The starting design is a 117-residue nanobody directed at a CdiI immunity protein domain-containing protein from Pseudomonas.

Target: MLPTPADIDALIGFLPQLYPNGVPIEAYTFKEPHPWPIYAKVVDDFYEQARKDCWLDIDYRPTADRLVSEPGAIEQASLAQLQSLVTYYVRGERFCDGHWGTMIAKGYVQRLLTRLAQLREAM

Starting design: EVQLVESGGGLVQPGGSLTLSCAASGFSISKFLMAWYRQAPGKKRELVAFIFTSGVKHYMDSVKGRFTISRDNAKNSVYLQMNSLRAEDTAVYYCAARRPSAKDLSWGQGTLVTVSS

Backbone model:
């Protein structure tokens, strides 16, 4: 099921919080002696929004892999394809400590939310 | 059975260099966060450096710019290149592994590094 305009609004509202002045926040720190990320509150809040069922695509891997590897693909993505990328973001932390931080730092989340905002404007 | 075996420790003069190795068996390090800790005589074991499955590296302030952690998933091994060694780097160095989201670590037996003139 595709996300509604309200669902999209709730997610794109994180864009200025995650990228103040267009620059990615420091997504996590660590506390000795623990070698795992402690995420900033806004990152945890973004996760809670992004993991809602309206963003779930259980078959996300082929689409998401293409979006993150192919230059320009995110900027041309449909809402359904972005749903796959949101699922990729959400689930990746299960398998890779720091995945959320990497996605934020490399700008994938910025591009995802920017494209969502473009699609939202056209609604 | 998960096993981690450190090697490469020894006696070195201040300013010198050593490379520590950690060979893993019983699991693939490709799915694990890998870390180096150290414990000096009479002190608590402390974190030194760690590397995510993604290859992202983190260092404690005391070793930044002097130590480099790396992983070789094909050889199932982790390394710590230690340069510009100081007396305060003298410690037993431990390799550790963590499955994502786990609350505990698997440990090696340690390798002794002594930095002394």

Numbering is sequential along each chain rather than by an antibody scheme. All structures and effects on binding described here are computed predictions, not laboratory measurements.

The binder sits across two target loops. Its CDR2 residues Phe50, Phe52 and His58, with nearby framework residues, cover the aromatic, proline-rich stretch from target Tyr28 to Pro37. Binder Phe52, Leu33 (CDR1), and Arg98 and Pro100 (CDR3) reach the loop carrying target Phe95 and Asp97. Each trial is compared with the baseline, the best design up to that point.

## Trial 1: Arg98 to Gln

Binder Arg98 lies against target Trp36 and forms a salt bridge with Asp97. With Gln in its place, predicted binding drops. The variant cannot be placed reliably, but a neutral amide would forfeit the charge pairing.

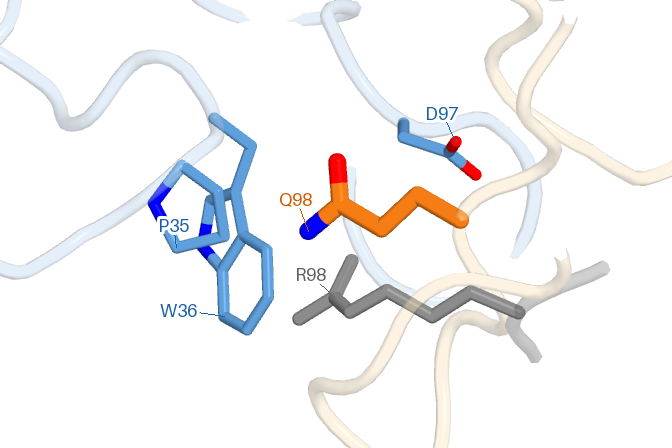
Binder Arg98 (old side chain, gray) to Gln (new, orange), with target Pro35, Trp36 and Asp97 (blue). Throughout, dashed lines are the polar contacts of just the one model drawn; the discussion ignores those that don't recur across predictions.

## Trial 2: Arg98 to Val

The same arginine, beside target Trp36 and Asp97, becomes Val. One would expect this variant to bind more weakly than the baseline. Its pose is uncertain; valine has neither the reach nor the charge that probably suits this site.

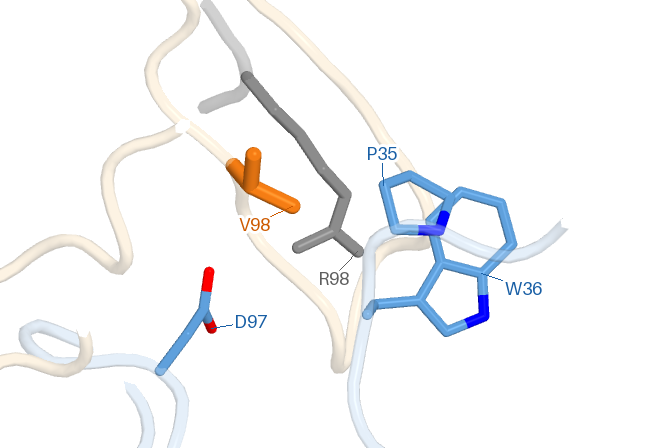
Binder Arg98 to Val, with target Pro35, Trp36 and Asp97.

## Trial 3: Leu33 to Ile, Phe52 to Leu, Arg98 to Leu

All three binder residues meet target Asp97. Leu33 also touches target Pro35, Phe52 touches Tyr28, Pro37 and Gly98, and Arg98 touches Trp36. Once these mutations are introduced, the modelled interaction weakens. No dependable structure results, and the loss cannot be assigned to any one mutation.

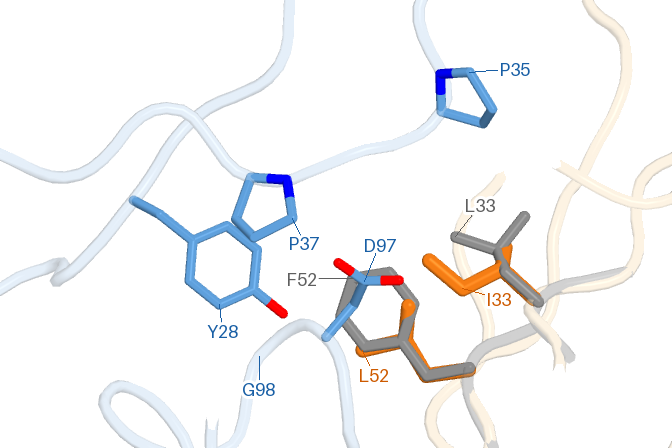
Binder Phe52 to Leu and Leu33 to Ile, overlaid on the baseline pose, with target Tyr28, Pro35, Pro37, Asp97 and Gly98.

## Trial 4: Lys103 to Trp

Binder Lys103, in CDR3, only grazes target Trp36. Given Trp here, computed binding drops. The bulky ring may be hard to accommodate, though there are no reliable contacts to explain the result.

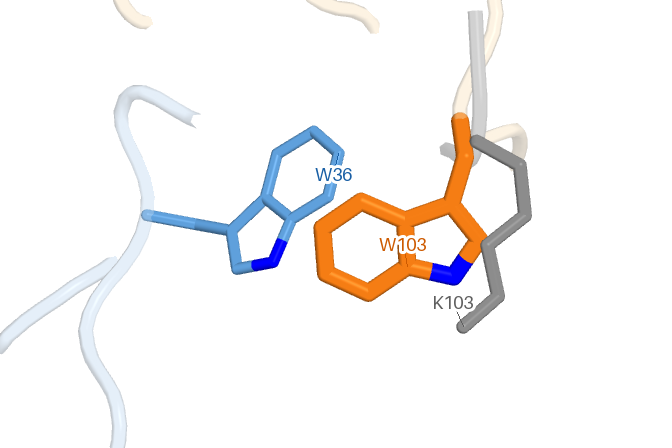
Binder Lys103 to Trp, overlaid on the baseline pose, with target Trp36.

## Trial 5: Phe50 to Leu

Binder Phe50 rests on target Phe30 and Pro35. The Leu variant is expected to bind more weakly than the baseline. Its placement is unresolved, but a flat aromatic face plausibly fits these two rings better than a branched chain does.

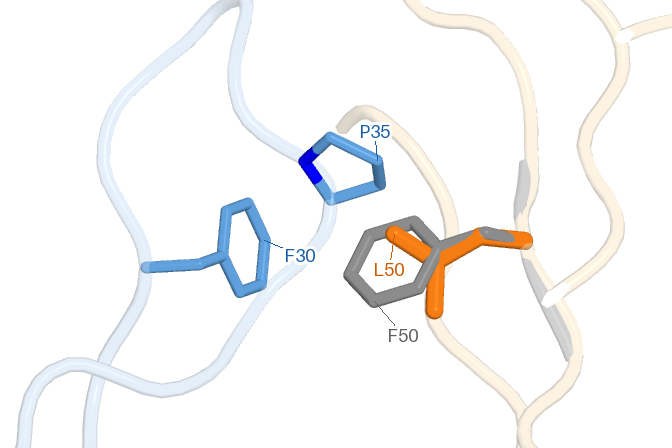
Binder Phe50 to Leu, overlaid on the baseline pose, with target Phe30 and Pro35.

## Trial 6: Leu33 to Thr

Binder Leu33 presses against target Pro35 and Asp97. Once Thr is introduced, the predicted interaction strengthens greatly, and this variant replaces the start as the baseline. Thr33 gives up the Pro35 contact and hydrogen-bonds to Asp97, whose carboxylate probably prefers a hydroxyl neighbor to a hydrocarbon. The gain comes despite binder Glu46 now lying near the like-charged target Glu32.

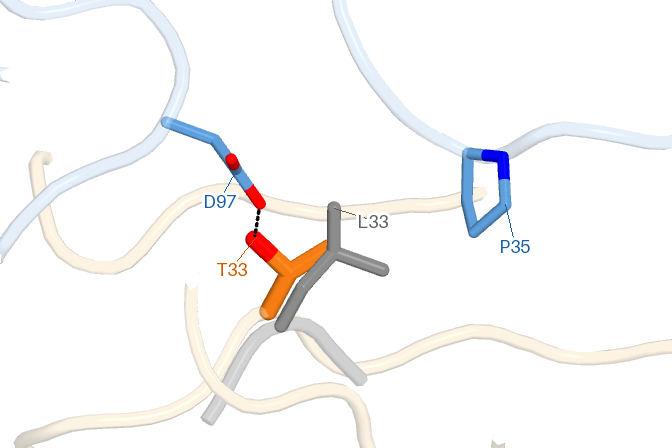
Binder Leu33 to Thr, with target Pro35 and Asp97.

## Trial 7: Ser54 to Asn

Binder Ser54, in CDR2, scarcely reaches target Cys96. With Asn, predicted binding rises, and the mutation is kept. Asn54 sits against Cys96 and hydrogen-bonds to target Thr102 in a helix, suggesting that the longer polar side chain spans a gap that serine leaves open.

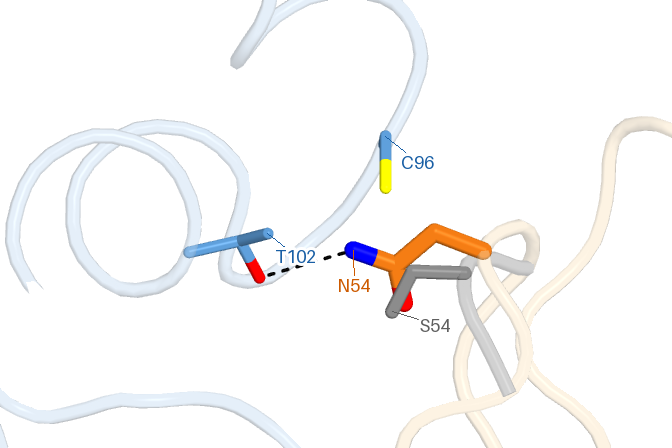
Binder Ser54 to Asn, with target Cys96 and Thr102.

## Trial 8: Phe52 to Arg

In this baseline, binder Phe52 contacts target Tyr28, Asp97 and Gly98. One would expect the Arg variant to bind far more weakly. It has no trustworthy pose; a flexible, charged chain seems a poor substitute for a ring between the loops, even with Asp97 nearby.

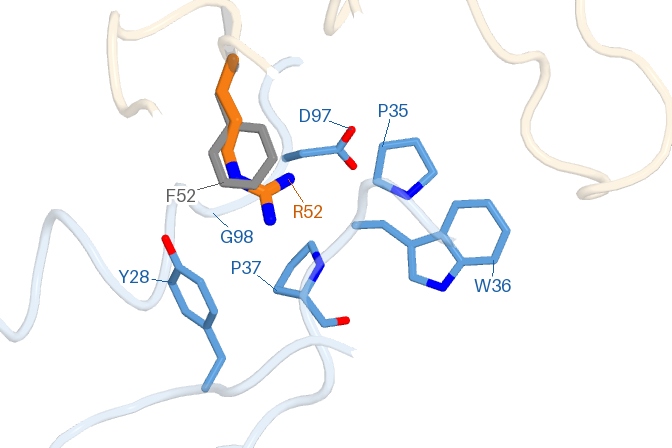
Binder Phe52 to Arg, overlaid on the baseline pose, with target residues including Tyr28, Pro37, Asp97 and Gly98.

## Trial 9: Thr53 to Ala

Binder Thr53, in CDR2, brushes target Phe95 and Cys96. Once it becomes Ala, the modelled interaction strengthens, and the mutation joins the baseline. Ala53 fits against Cys96, perhaps because removing the branched side chain allows a closer approach.

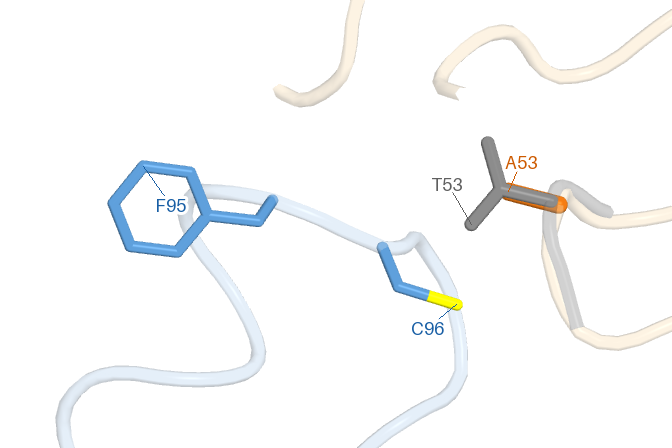
Binder Thr53 to Ala, with target Phe95 and Cys96.

## Trial 10: Phe50 to Ser

Ser replaces the binder ring that covers target Phe30 and Pro35. Computed binding drops. Ser50 hardly reaches either residue, and binder Met60 loses target Phe30 and Glu32. New packing of binder Phe52 on Phe30 and Arg98 on target Asp97 apparently cannot make up for the missing ring.

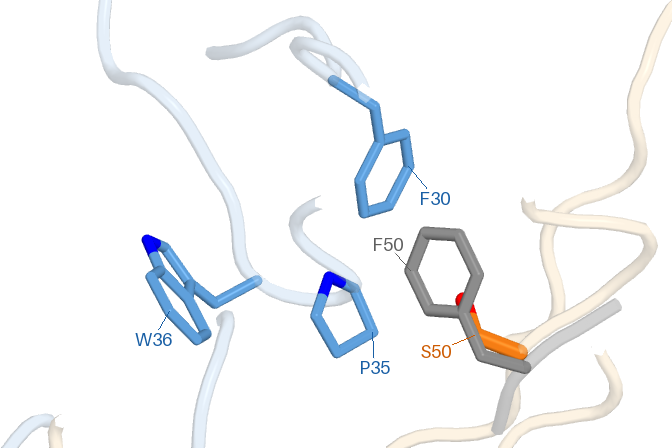
Binder Phe50 to Ser, with target Phe30, Pro35 and Trp36.

## Trial 11: Lys31 to Ile, Ser101 to Gly, Ala102 to Ser

Binder Lys31 (CDR1), Ser101 and Ala102 (both CDR3) lightly touch target Phe95, Asp97 and Trp36, respectively. The triple variant is expected to bind more tightly than the baseline, and all three mutations carry forward.

Ile31 now packs against Phe95, while Gly101 and Ser102 remain peripheral. Binder Arg98 and Pro100 gain packing on Asp97, and Met60 loses target Phe30. A hydrophobic partner for Phe95 and a subtly resettled CDR3 may both help, but their contributions are not separated.

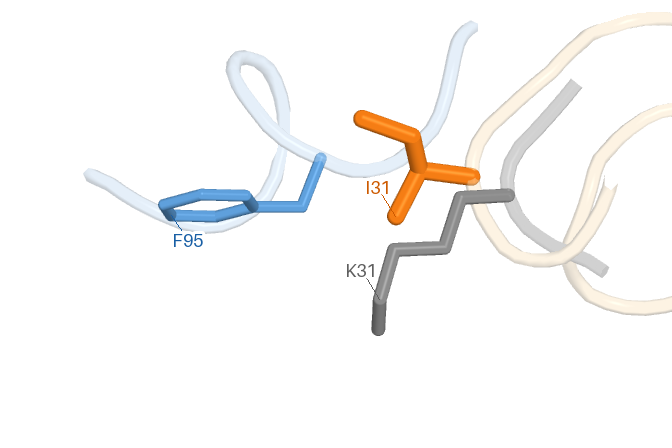
Binder Lys31 to Ile, with target Phe95.

## Trial 12: Phe52 to Val

Binder Phe52 now touches target Tyr28, Phe30, Pro37, Asp97 and Gly98. Once Val is introduced, the predicted interaction weakens sharply. Val52 meets only target Cys96 and Asp97 and appears too short to bridge the loops. Binder His58 also loses its hydrogen bond and packing with Tyr28, and Arg98 its packing on Asp97.

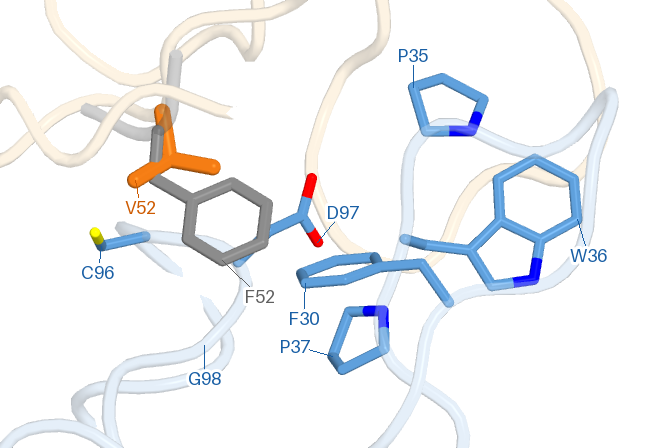
Binder Phe52 to Val, with target residues including Phe30, Pro37, Cys96 and Asp97.

## Trial 13: His58 to Phe

Binder His58 lies against target Tyr28 and Phe30 and hydrogen-bonds to the tyrosine. Given Phe here, predicted binding drops. Phe58 retains both packing partners but cannot form the hydrogen bond, which points to a role for histidine's ring nitrogens.

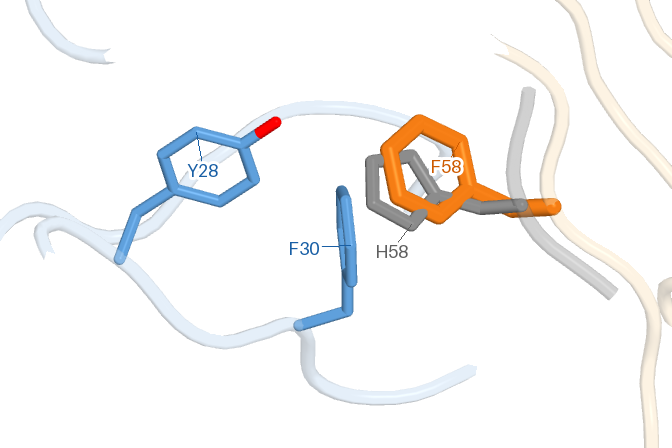
Binder His58 to Phe, with target Tyr28 and Phe30.

## Trial 14: His58 to Met

The same histidine, beside target Tyr28 and Phe30, becomes Met. One would expect much weaker binding than in the baseline. Met58 keeps only Phe30, and losing both the hydrogen bond and the packing with Tyr28 probably contributes.

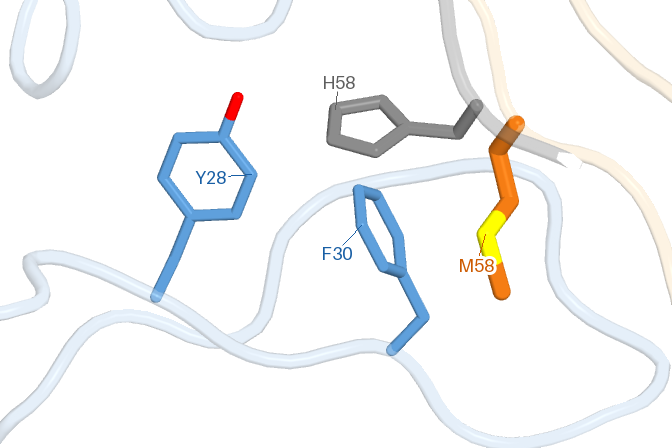
Binder His58 to Met, with target Tyr28 and Phe30.

## Trial 15: Ile31 to Val, Thr33 to Arg, Phe52 to Trp

Binder Ile31 touches target Phe95, Thr33 hydrogen-bonds to target Asp97, and Phe52 spans both loops. With all three mutations in place, the modelled interaction weakens greatly. The pose is uncertain. Two larger side chains could crowd the space around Asp97, but no single mutation can be blamed.

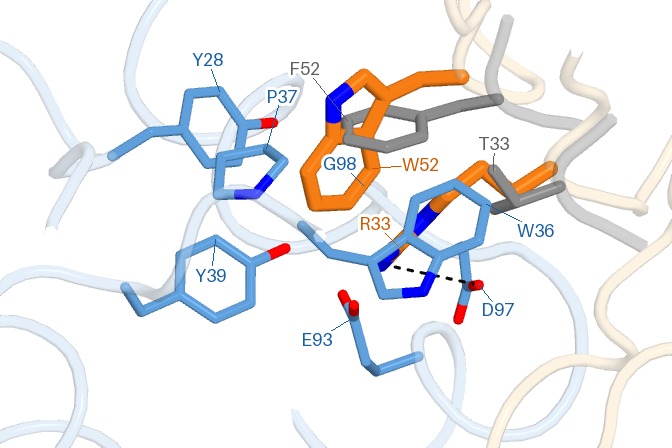
Binder Phe52 to Trp and Thr33 to Arg, overlaid on the baseline pose, with target residues including Tyr28, Trp36, Glu93 and Asp97.

## Trial 16: Phe52 to His, His58 to Lys, Arg98 to Leu

These mutations replace the binder's loop-bridging ring, its hydrogen-bond partner for target Tyr28 and its salt bridge to target Asp97. Computed binding drops steeply.

His52 touches target Phe30 and Asp97 and hydrogen-bonds to the Asp97 backbone, while Lys58 keeps only Phe30 and Leu98 only target Trp36. The backbone of binder Gly101 gains a hydrogen bond to Asp97, but Thr33 loses its own, and binder Pro100 parts from target Cys96 and Asp97. The new bonds seem insufficient to offset the combined losses.

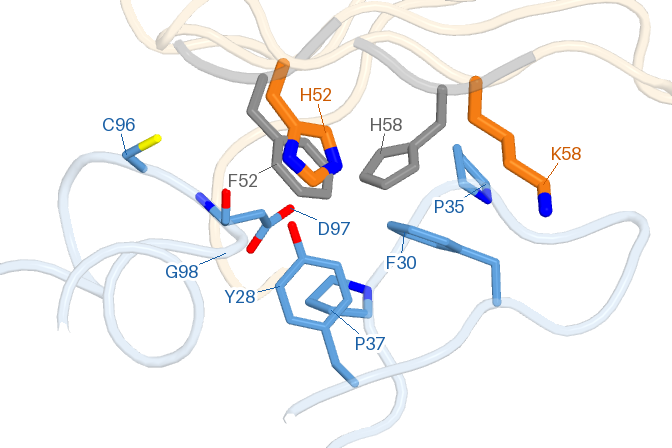
Binder Phe52 to His and His58 to Lys, with target residues including Tyr28, Phe30 and Asp97.

## Trial 17: His58 to Leu

Leu replaces the binder histidine that engages target Tyr28 and Phe30. This variant is expected to bind more weakly than the baseline. Leu58 holds Phe30 but loses Tyr28, again implicating the hydrogen bond. Binder Met60 gains contact with Phe30, which may explain why the penalty is smaller than with Met58.

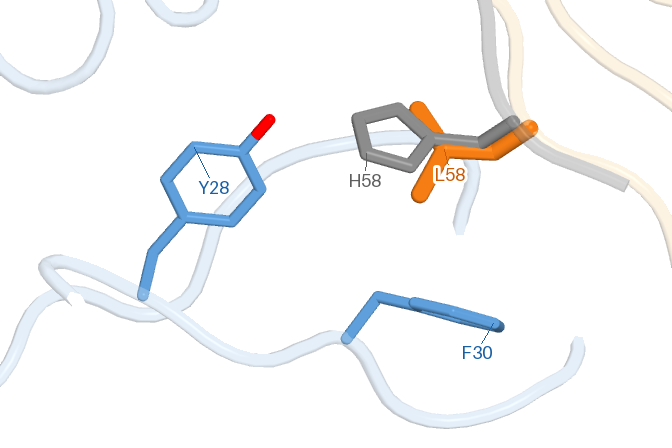
Binder His58 to Leu, with target Tyr28 and Phe30.

## The resulting design

The best design overall comes from trial 11 and is predicted to bind far more tightly than the start, with a confidently modelled interface. It carries Lys31 to Ile, Leu33 to Thr, Thr53 to Ala, Ser54 to Asn, Ser101 to Gly and Ala102 to Ser.

Final design: EVQLVESGGGLVQPGGSLTLSCAASGFSISIFTMAWYRQAPGKKRELVAFIFANGVKHYMDSVKGRFTISRDNAKNSVYLQMNSLRAEDTAVYYCAARRPGSKDLSWGQGTLVTVSS

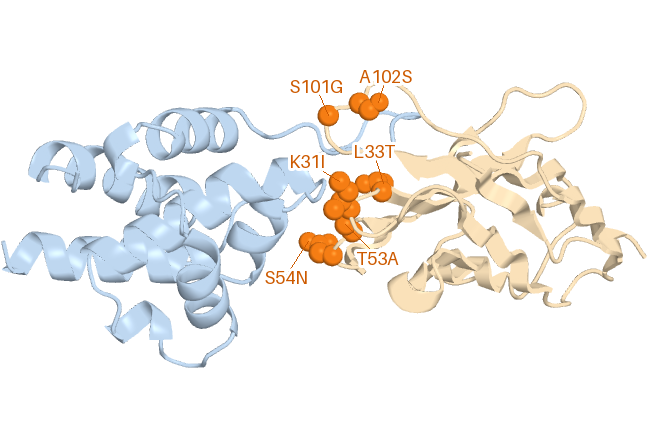
The final complex, with the target pale blue, the binder pale orange and side chains that differ from the start as orange spheres.

## What the predictions favor

Against the target loop from Tyr28 to Pro37, the predictions favor rings on the binder: Phe50 over target Phe30 and Pro35, Phe52 bridging to the second loop, and His58 both packing and hydrogen-bonding with Tyr28. Target Asp97 is best served by a small hydrogen-bond donor at binder position 33 and a long, positive side chain at 98. Nearby, the favored binder residues are a small Ala53 against target Cys96, a polar Asn54 reaching target Thr102 and, less certainly, a hydrophobic Ile31 on target Phe95.

The predictions argue against shrinking Phe50 or Phe52, placing Arg at 52, giving up the His58 hydrogen bond or the Arg98 charge, and using Leu at 33 or Trp at 103.